Client: The target is the HSP20 family chaperone IbpA from Halarchaeum.

Target sequence: MSDLVTYGEAASRAVLKRVGRAMSRVQERTPLAVDVLESDDEYLLVFDAPGVETRDVEVTAEDGGVTVHIDRYREYRDGFRTLLAGRGLALDGHADLPADAAVSDPDTRAELRDDGTLHVYVPKGDAVAIE

Starting minibinder: SKEDEEKLKKFFRLVVEQIQNFIKQQGDPETVEEFFEELLKDDDDDDAPLLKIIVYYFKDHGNMDPEEMIKYFLKILNLQ

In silico complex, binder last:
């Protein structure tokens, strides 16, 4: 009886660990949601970026669009131990922009907001056809 | 003992409830299938037999009452 309960507890904890890992991996494969907005002079990208700090975020100009990579961590919590670690840590997002978006312009800027969104401002330039 | 049985039920309930809640949240059958595939990846073998039993039982019985699943698992463990 005691050995059976010990086995069952250990097996259940191992299953919870694997459940958390599976949840995390599913989230990591799901692209971050993004809104694309436009003004006269620039585009605004609003990515979901939950539970991150500025140092966790990398924004890259790529193929006429913007790519966001988040590499966040699980903070140690004194007095608690983990039963299920379901949060994804490496998250990715991307948005394609119209041809007049100057994604590599030095005035491109990013702002992490308190509401858990990442704002990326991309200036407009002229769409240039080269003959 | 009665206390030992209640401890075991606690852990099985937590397992069942976490899986059921995750599936409910997804709404997309393909995401649920990916989740089960990730659960069943056979790289870690220490507790894989119980995990396989849980996953296949869950797939066969769907949204079964958690108390019925707990009874089933306790029965399997007592077959030793």
């Amino acid at each position: 009886m005691s050995d059976l309960v010990t086995y069952g507890e250990a097996a259940s904890r191992a299953v919870l660990k694997r459940v958390g890992r599976a949840m995390s991996r599913v989230q990591e494969r799901t692209p971050l949601a993004v809104d694309v907005l436009e003004s006269d002079d620039e585009y605004l990208l609003v990515f979901d970026a939950p539970g991150v700090e500025t140092r966790d975020v990398e924004v890259t100009a790529e193929d006429g669009g913007v790519t966001v990579h988040i590499d966040r961590y699980r903070e140690y919590r004194d007095g608690f131990r983990t039963l299920l670690a379901g949060r994804g840590l490496a998250l990715d997002g991307h948005a394609d922009l119209p041809a007049d978006a100057a994604v590599s312009d030095p005035d491109t800027r990013a702002e992490l907001r308190d509401d858990g969104t990442l704002h990326v401002y991309v200036p407009k330039g002229d769409a240039v056809a080269i003959e | 003992s009665k206390e030992d049985e209640e401890k075991l039920k606690k852990f099985f309930r937590l397992v069942v409830e976490q899986i059921q809640n995750f599936i409910k949240q997804q709404g997309d059958p393909e995401t649920v299938e990916e989740f089960f595939e990730e659960l069943l990846k056979d790289d870690d073998d220490d507790d894989a037999p119980l995990l396989k039993i849980i996953v296949y039982y869950f797939k066969d019985h769907g949204n079964m009452d958690p108390e019925e699943m707990i009874k089933y698992f306790l029965k399997i463990l007592n077959l030793q």

Consultant: All structures and effects discussed here are computed predictions; no binding has been measured.

Client: The first design carries F11D, F22G, E34V and L39V. What happens?

Consultant: Originally, F11 rests on target E9, S12 and R13, F22 covers target M23 and V26, and E34 grazes V26. L39 contacts target R18, V19 and A22, with a backbone hydrogen bond to R18. Predicted binding is about the same, so the start remains the current lead. D11, G22 and V34 make only glancing contacts, and V39 loses R18. New contacts elsewhere may compensate.

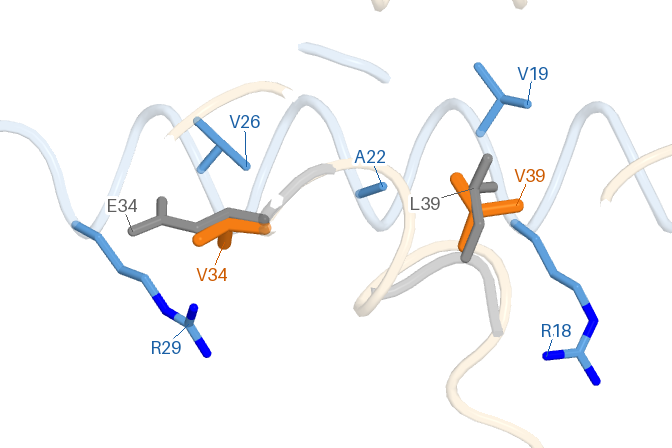
L39V and E34V near target R18, V19, A22, V26 and R29, with old side chains gray, new ones orange and target residues blue. The close-ups each come from a single predicted structure, whose polar contacts are dashed; the text counts only contacts that most of the models share.

Client: What about L14F, F35M, L39Q and L77V?

Consultant: L14 touches target L16, F35 and L39 share target V19 and A22, and L77 meets target L4 and Y7. Computed binding goes down. No reliable pose emerges, so disruption of the hydrophobic contacts is only a guess.

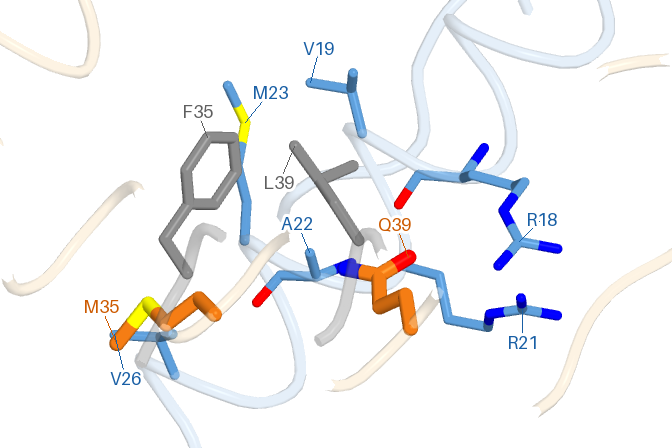
L39Q and F35M, overlaid on the earlier pose, near target R18, V19, A22 and M23.

Client: And V15I alone?

Consultant: Binder V15 sits against target S12, V15 and L16. The calculation shows no clear preference. Isoleucine keeps the same partners, suggesting that the extra methyl group fits but adds little.

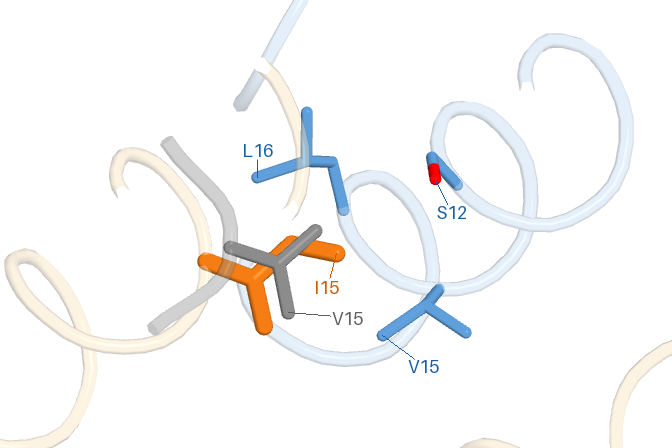
V15I beside target S12, V15 and L16.

Client: How do L14F, E34A, K41A and H61P fare?

Consultant: L14 contacts target L16, and E34 skims target V26. Loop residue K41 makes a backbone hydrogen bond to target R18 but lies near the like-charged R25 and R29; H61 has no lasting contact. Predicted binding holds level. F14 adds target L83, while A41 sheds both the bond and the repulsion, perhaps an even trade.

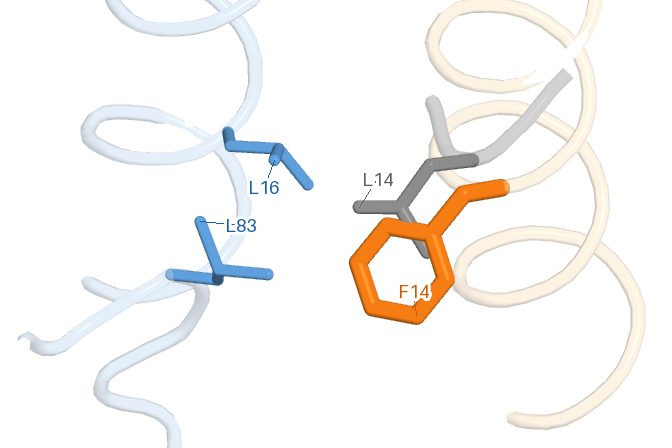
L14F beside target L16 and L83.

Client: Suppose the substitutions are F35W, D47Q, L50T and Q80M?

Consultant: F35 lies on target V19 and A22, D47 on target A14 and L50 on target A11; Q80 has no steady partner. The calculation disfavors this design. Without a dependable pose the cause is uncertain, though tryptophan might crowd the interface.

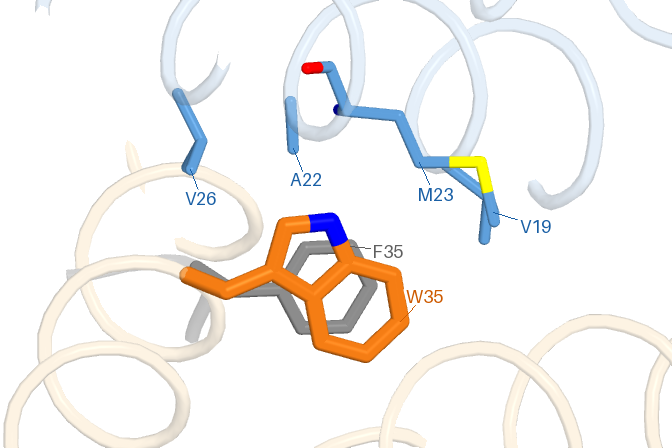
F35W near target V19, A22, M23 and V26.

Client: What does E34M do?

Consultant: E34, in helix 2, only brushes target V26. Predicted binding is stronger, and this becomes the current lead. M34 packs against target V26 and R29. Its long, flexible, nonpolar chain probably reaches surface that the shorter valine and alanine could only graze.

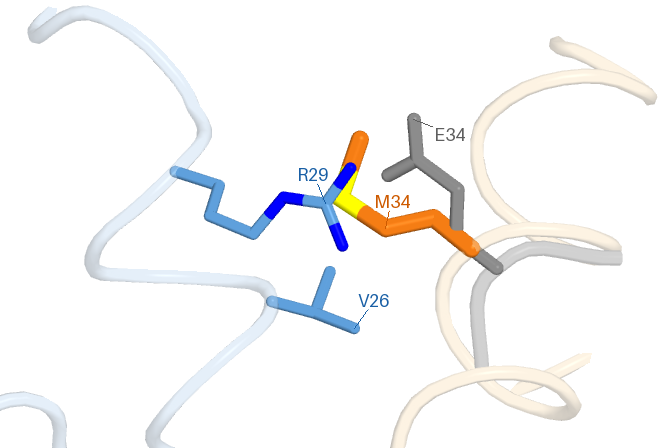
E34M beside target V26 and R29.

Client: And D42S with D43S, in the loop?

Consultant: D42 lightly touches target R18, and D43 has no stable contact. Computed binding hardly moves, so the current lead stays. Both serines merely skim the target, suggesting that these two charges contribute little.

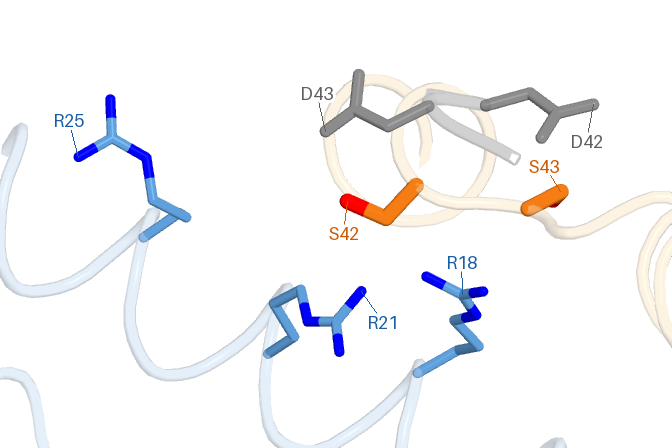
D42S and D43S near target R18, R21 and R25.

Client: What about I19M?

Consultant: I19, in helix 1, rests on target V19. Predicted binding is essentially unchanged. Methionine meets the same valine, apparently an equivalent hydrophobic contact.

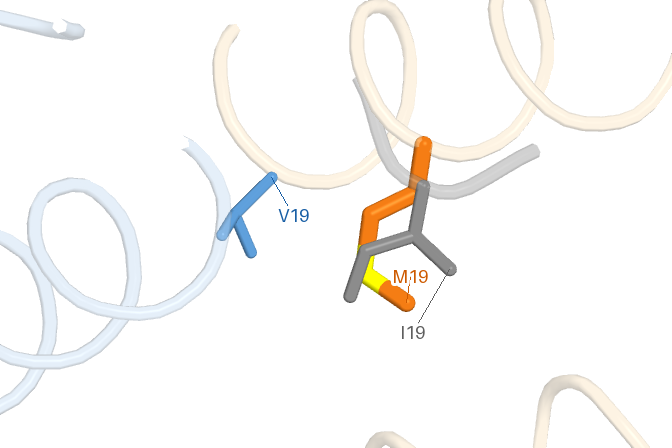
I19M beside target V19.

Client: How about M34F, F35I, L77G and Q80L?

Consultant: M34 covers target V26 and R29, and F35 covers target V19, A22 and M23. L77 packs against target Y7, to which Q80 hydrogen-bonds. Predicted binding is weaker. F34 adds target R25, but I35 moves to V26, both Y7 contacts vanish, and binder E38 loses its salt bridges. Any of these losses could be responsible.

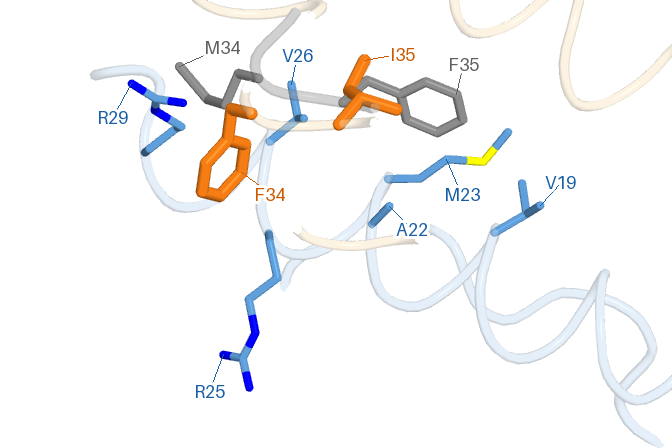
M34F and F35I near target V19, A22, M23, R25, V26 and R29.

Client: What comes of F11Y with F22I?

Consultant: In the current lead, F11 touches target E9 and S12, while F22 spans target M23 and V26. The pair is disfavored by the calculation. Y11 gains a hydrogen bond to target R13, and I22 loses V26. That loss may matter, but a design with G22 held level, so the contacts leave this unexplained.

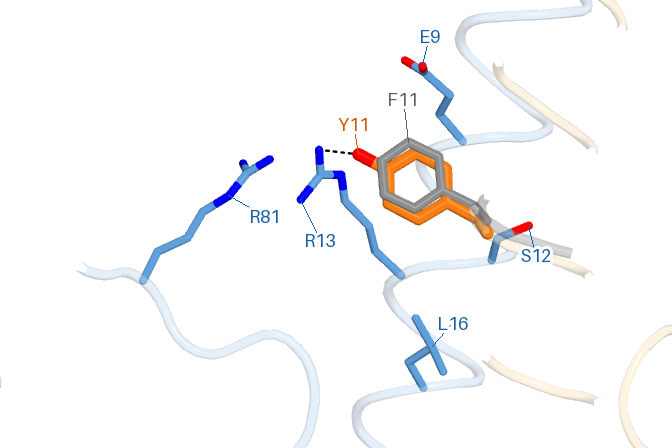
F11Y near target E9, S12, R13 and L16.

Client: And L39Q by itself?

Consultant: L39, in helix 2, nestles against target R18, V19 and A22. Computed binding goes down. Glutamine hydrogen-bonds to R18 but gives up the packing, and binder M34 loses its contacts too. The polar bond probably cannot repay those combined losses.

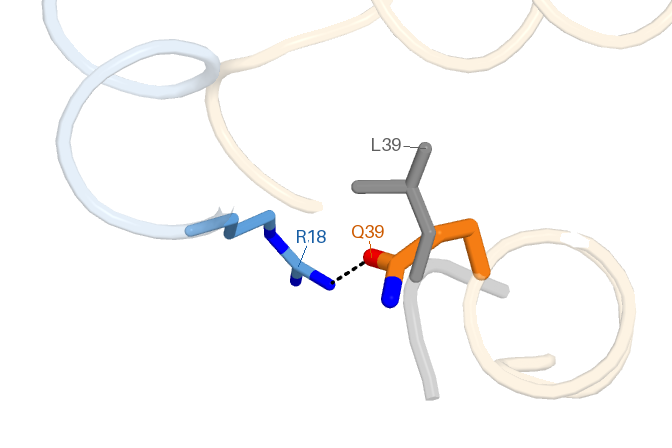
L39Q beside target R18, with the old binder overlaid on the new pose.

Client: What if L8F, F22I, L39H and L51A come together?

Consultant: L8 meets target G8, F22 target M23 and V26, L39 target R18, V19 and A22, and L51 target V15 and R18. The calculation rates this about equal to the current lead. F8 keeps G8, I22 keeps only M23, and A51 touches target A14 and V15. Unlike glutamine, H39 both bonds to and packs against R18, which may make it tolerable.

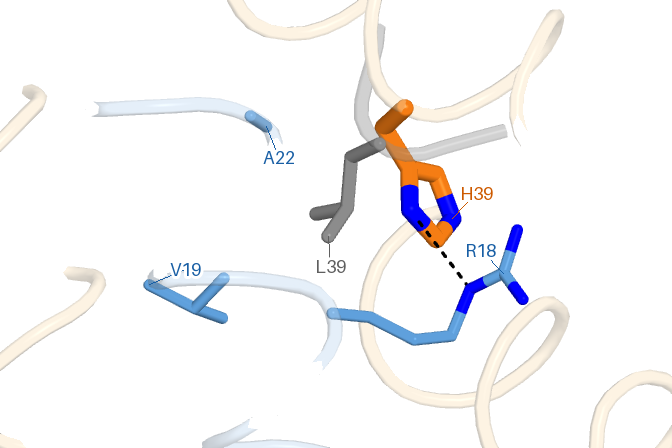
L39H near target R18, V19 and A22.

Client: How does V15I do with M34 present?

Consultant: Binder V15 still faces target S12, V15 and L16. Again, predicted binding is much the same. Isoleucine retains those contacts, and a new salt bridge between binder D45 and target R18 seems to add little.

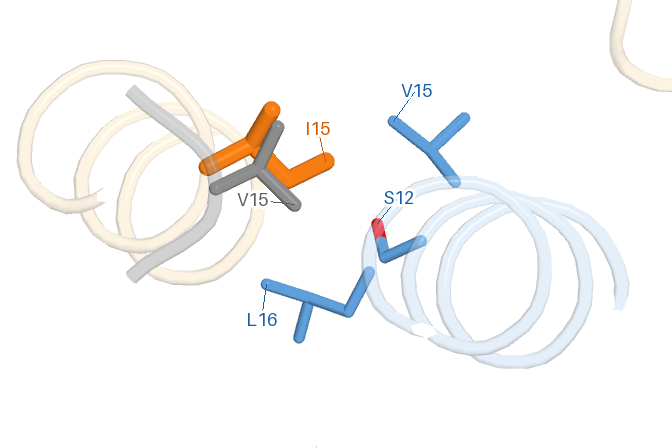
V15I against target S12, V15 and L16.

Client: What about V15L, E38S, L50M and L77F?

Consultant: Binder V15 occupies that same patch, E38 forms salt bridges with target R25 and R29, L50 grazes target A11, and L77 contacts target Y7. The design has weaker predicted binding. The pose shifts, L15 sits loosely, and M50 and F77 meet target L4. Serine cannot supply the salt bridges, a plausible cost, though it is not isolated here.

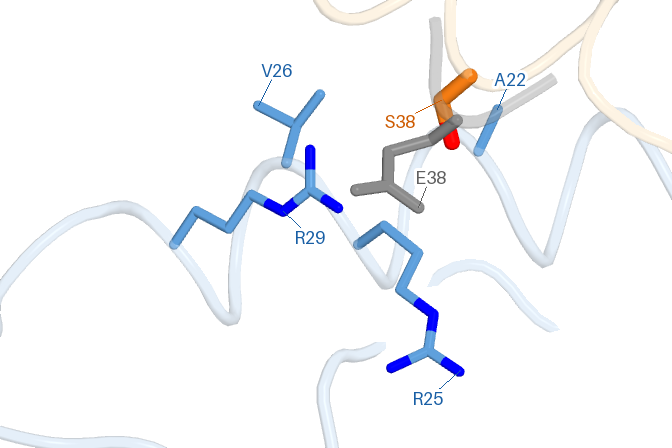
E38S near target A22, R25, V26 and R29.

Client: And D47I?

Consultant: D47, in helix 3, forms a salt bridge with target R18. Computed binding stays about level. I47 packs against target A14 and V15 while binder D45 takes over the bridge, so the changes may balance.

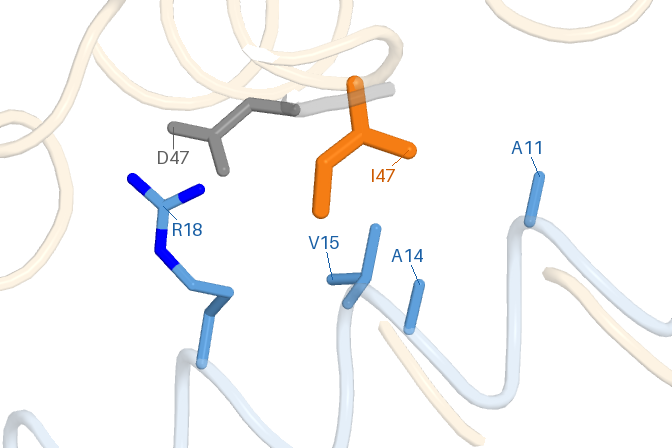
D47I near target A11, A14, V15 and R18.

Client: What does Q18L do?

Consultant: Binder Q18, in helix 1, leans on L84 in a target loop. The calculation disfavors the substitution. Leucine loses that contact and only brushes target L16 and M23. Added hydrophobicity seems unhelpful when the shape does not fit.

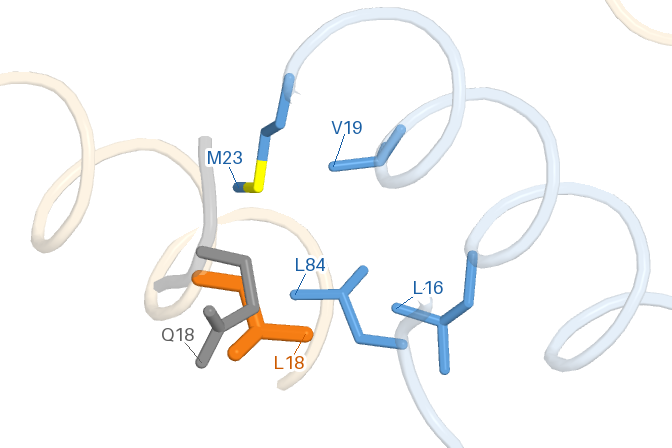
Q18L near target L16, V19, M23 and L84.

Client: How about D4R, V15I, D43P and D47I?

Consultant: D4 touches target M1 and V5, and binder V15 target S12, V15 and L16. D43 has no steady partner, and D47 pairs with target R18. Computed binding goes up, and all four join M34 in the current lead. R4 keeps V5, I15 keeps its partners, P43 skims R18, and I47 spans target A11, A14 and V15. Neither isoleucine helped alone, so the gain may come from R4, P43 or the combination.

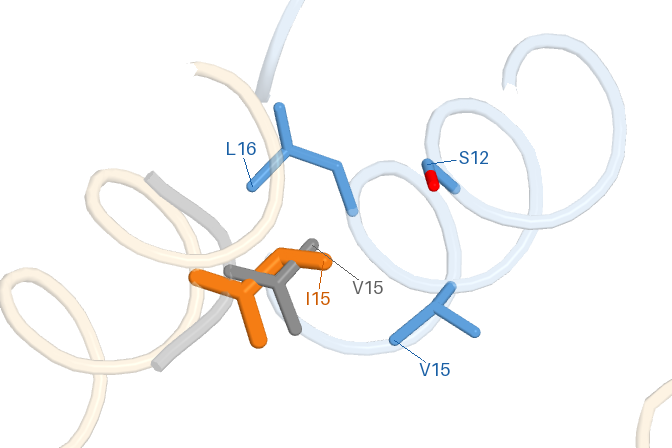
V15I among target S12, V15 and L16.

Client: And F11M with I53A?

Consultant: F11 lies across target E9, S12 and R13; I53, in helix 3, has no consistent target contact. Predicted binding is stronger, making this the current lead. M11 touches the target only lightly, but binder F12 now meets target S12, and binder R4 gains a hydrogen bond to target T6 and a salt bridge with E9. Removing the ring may open access to E9, although I53A could also contribute.

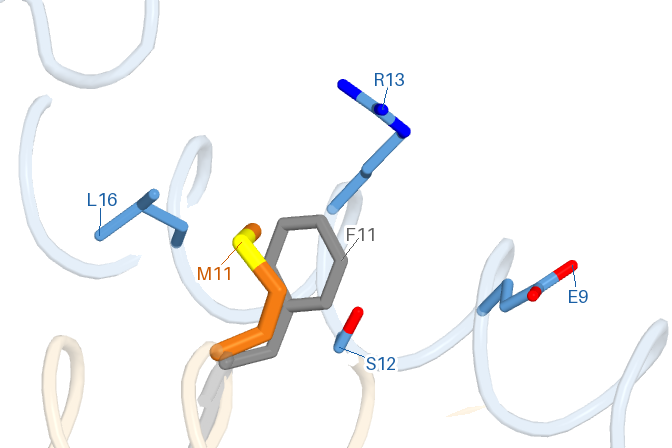
F11M near target E9, S12, R13 and L16.

Client: Which design is best overall?

Consultant: That one, carrying D4R, F11M, V15I, E34M, D43P, D47I and I53A. Its predicted binding is far stronger than the start's, and its interface is modelled with confidence.

Final sequence: SKEREEKLKKMFRLIVEQIQNFIKQQGDPETVEMFFEELLKDPDDDIAPLLKAIVYYFKDHGNMDPEEMIKYFLKILNLQ

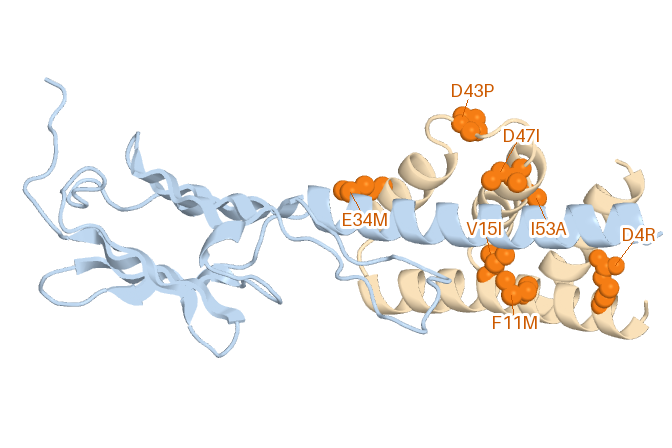
The final complex, with the target pale blue, the binder pale orange and side chains that differ from the start as orange spheres.

Client: So what does this target want from a binder?

Consultant: The predictions favor hydrophobic cover along its helical face. Binder I15, I47, L50 and L51 surround target V15; binder I19, F35 and L39 meet target V19; binder F22 and M34 cover target V26; and binder L77 rests on target Y7. Methionine at 34 is the only substitution that improves predicted binding alone. Complementary charges border this strip, with binder E37 and E38 facing target R29, E38 also reaching target R25, and binder R4 pairing with target E9.

The calculations argue against glutamine at binder position 39 and leucine in place of Q18. Every design replacing F35, E38 or L77 is also disfavored, though always with other substitutions present, so the cautious choice is to keep phenylalanine, an acidic side chain and leucine at those positions.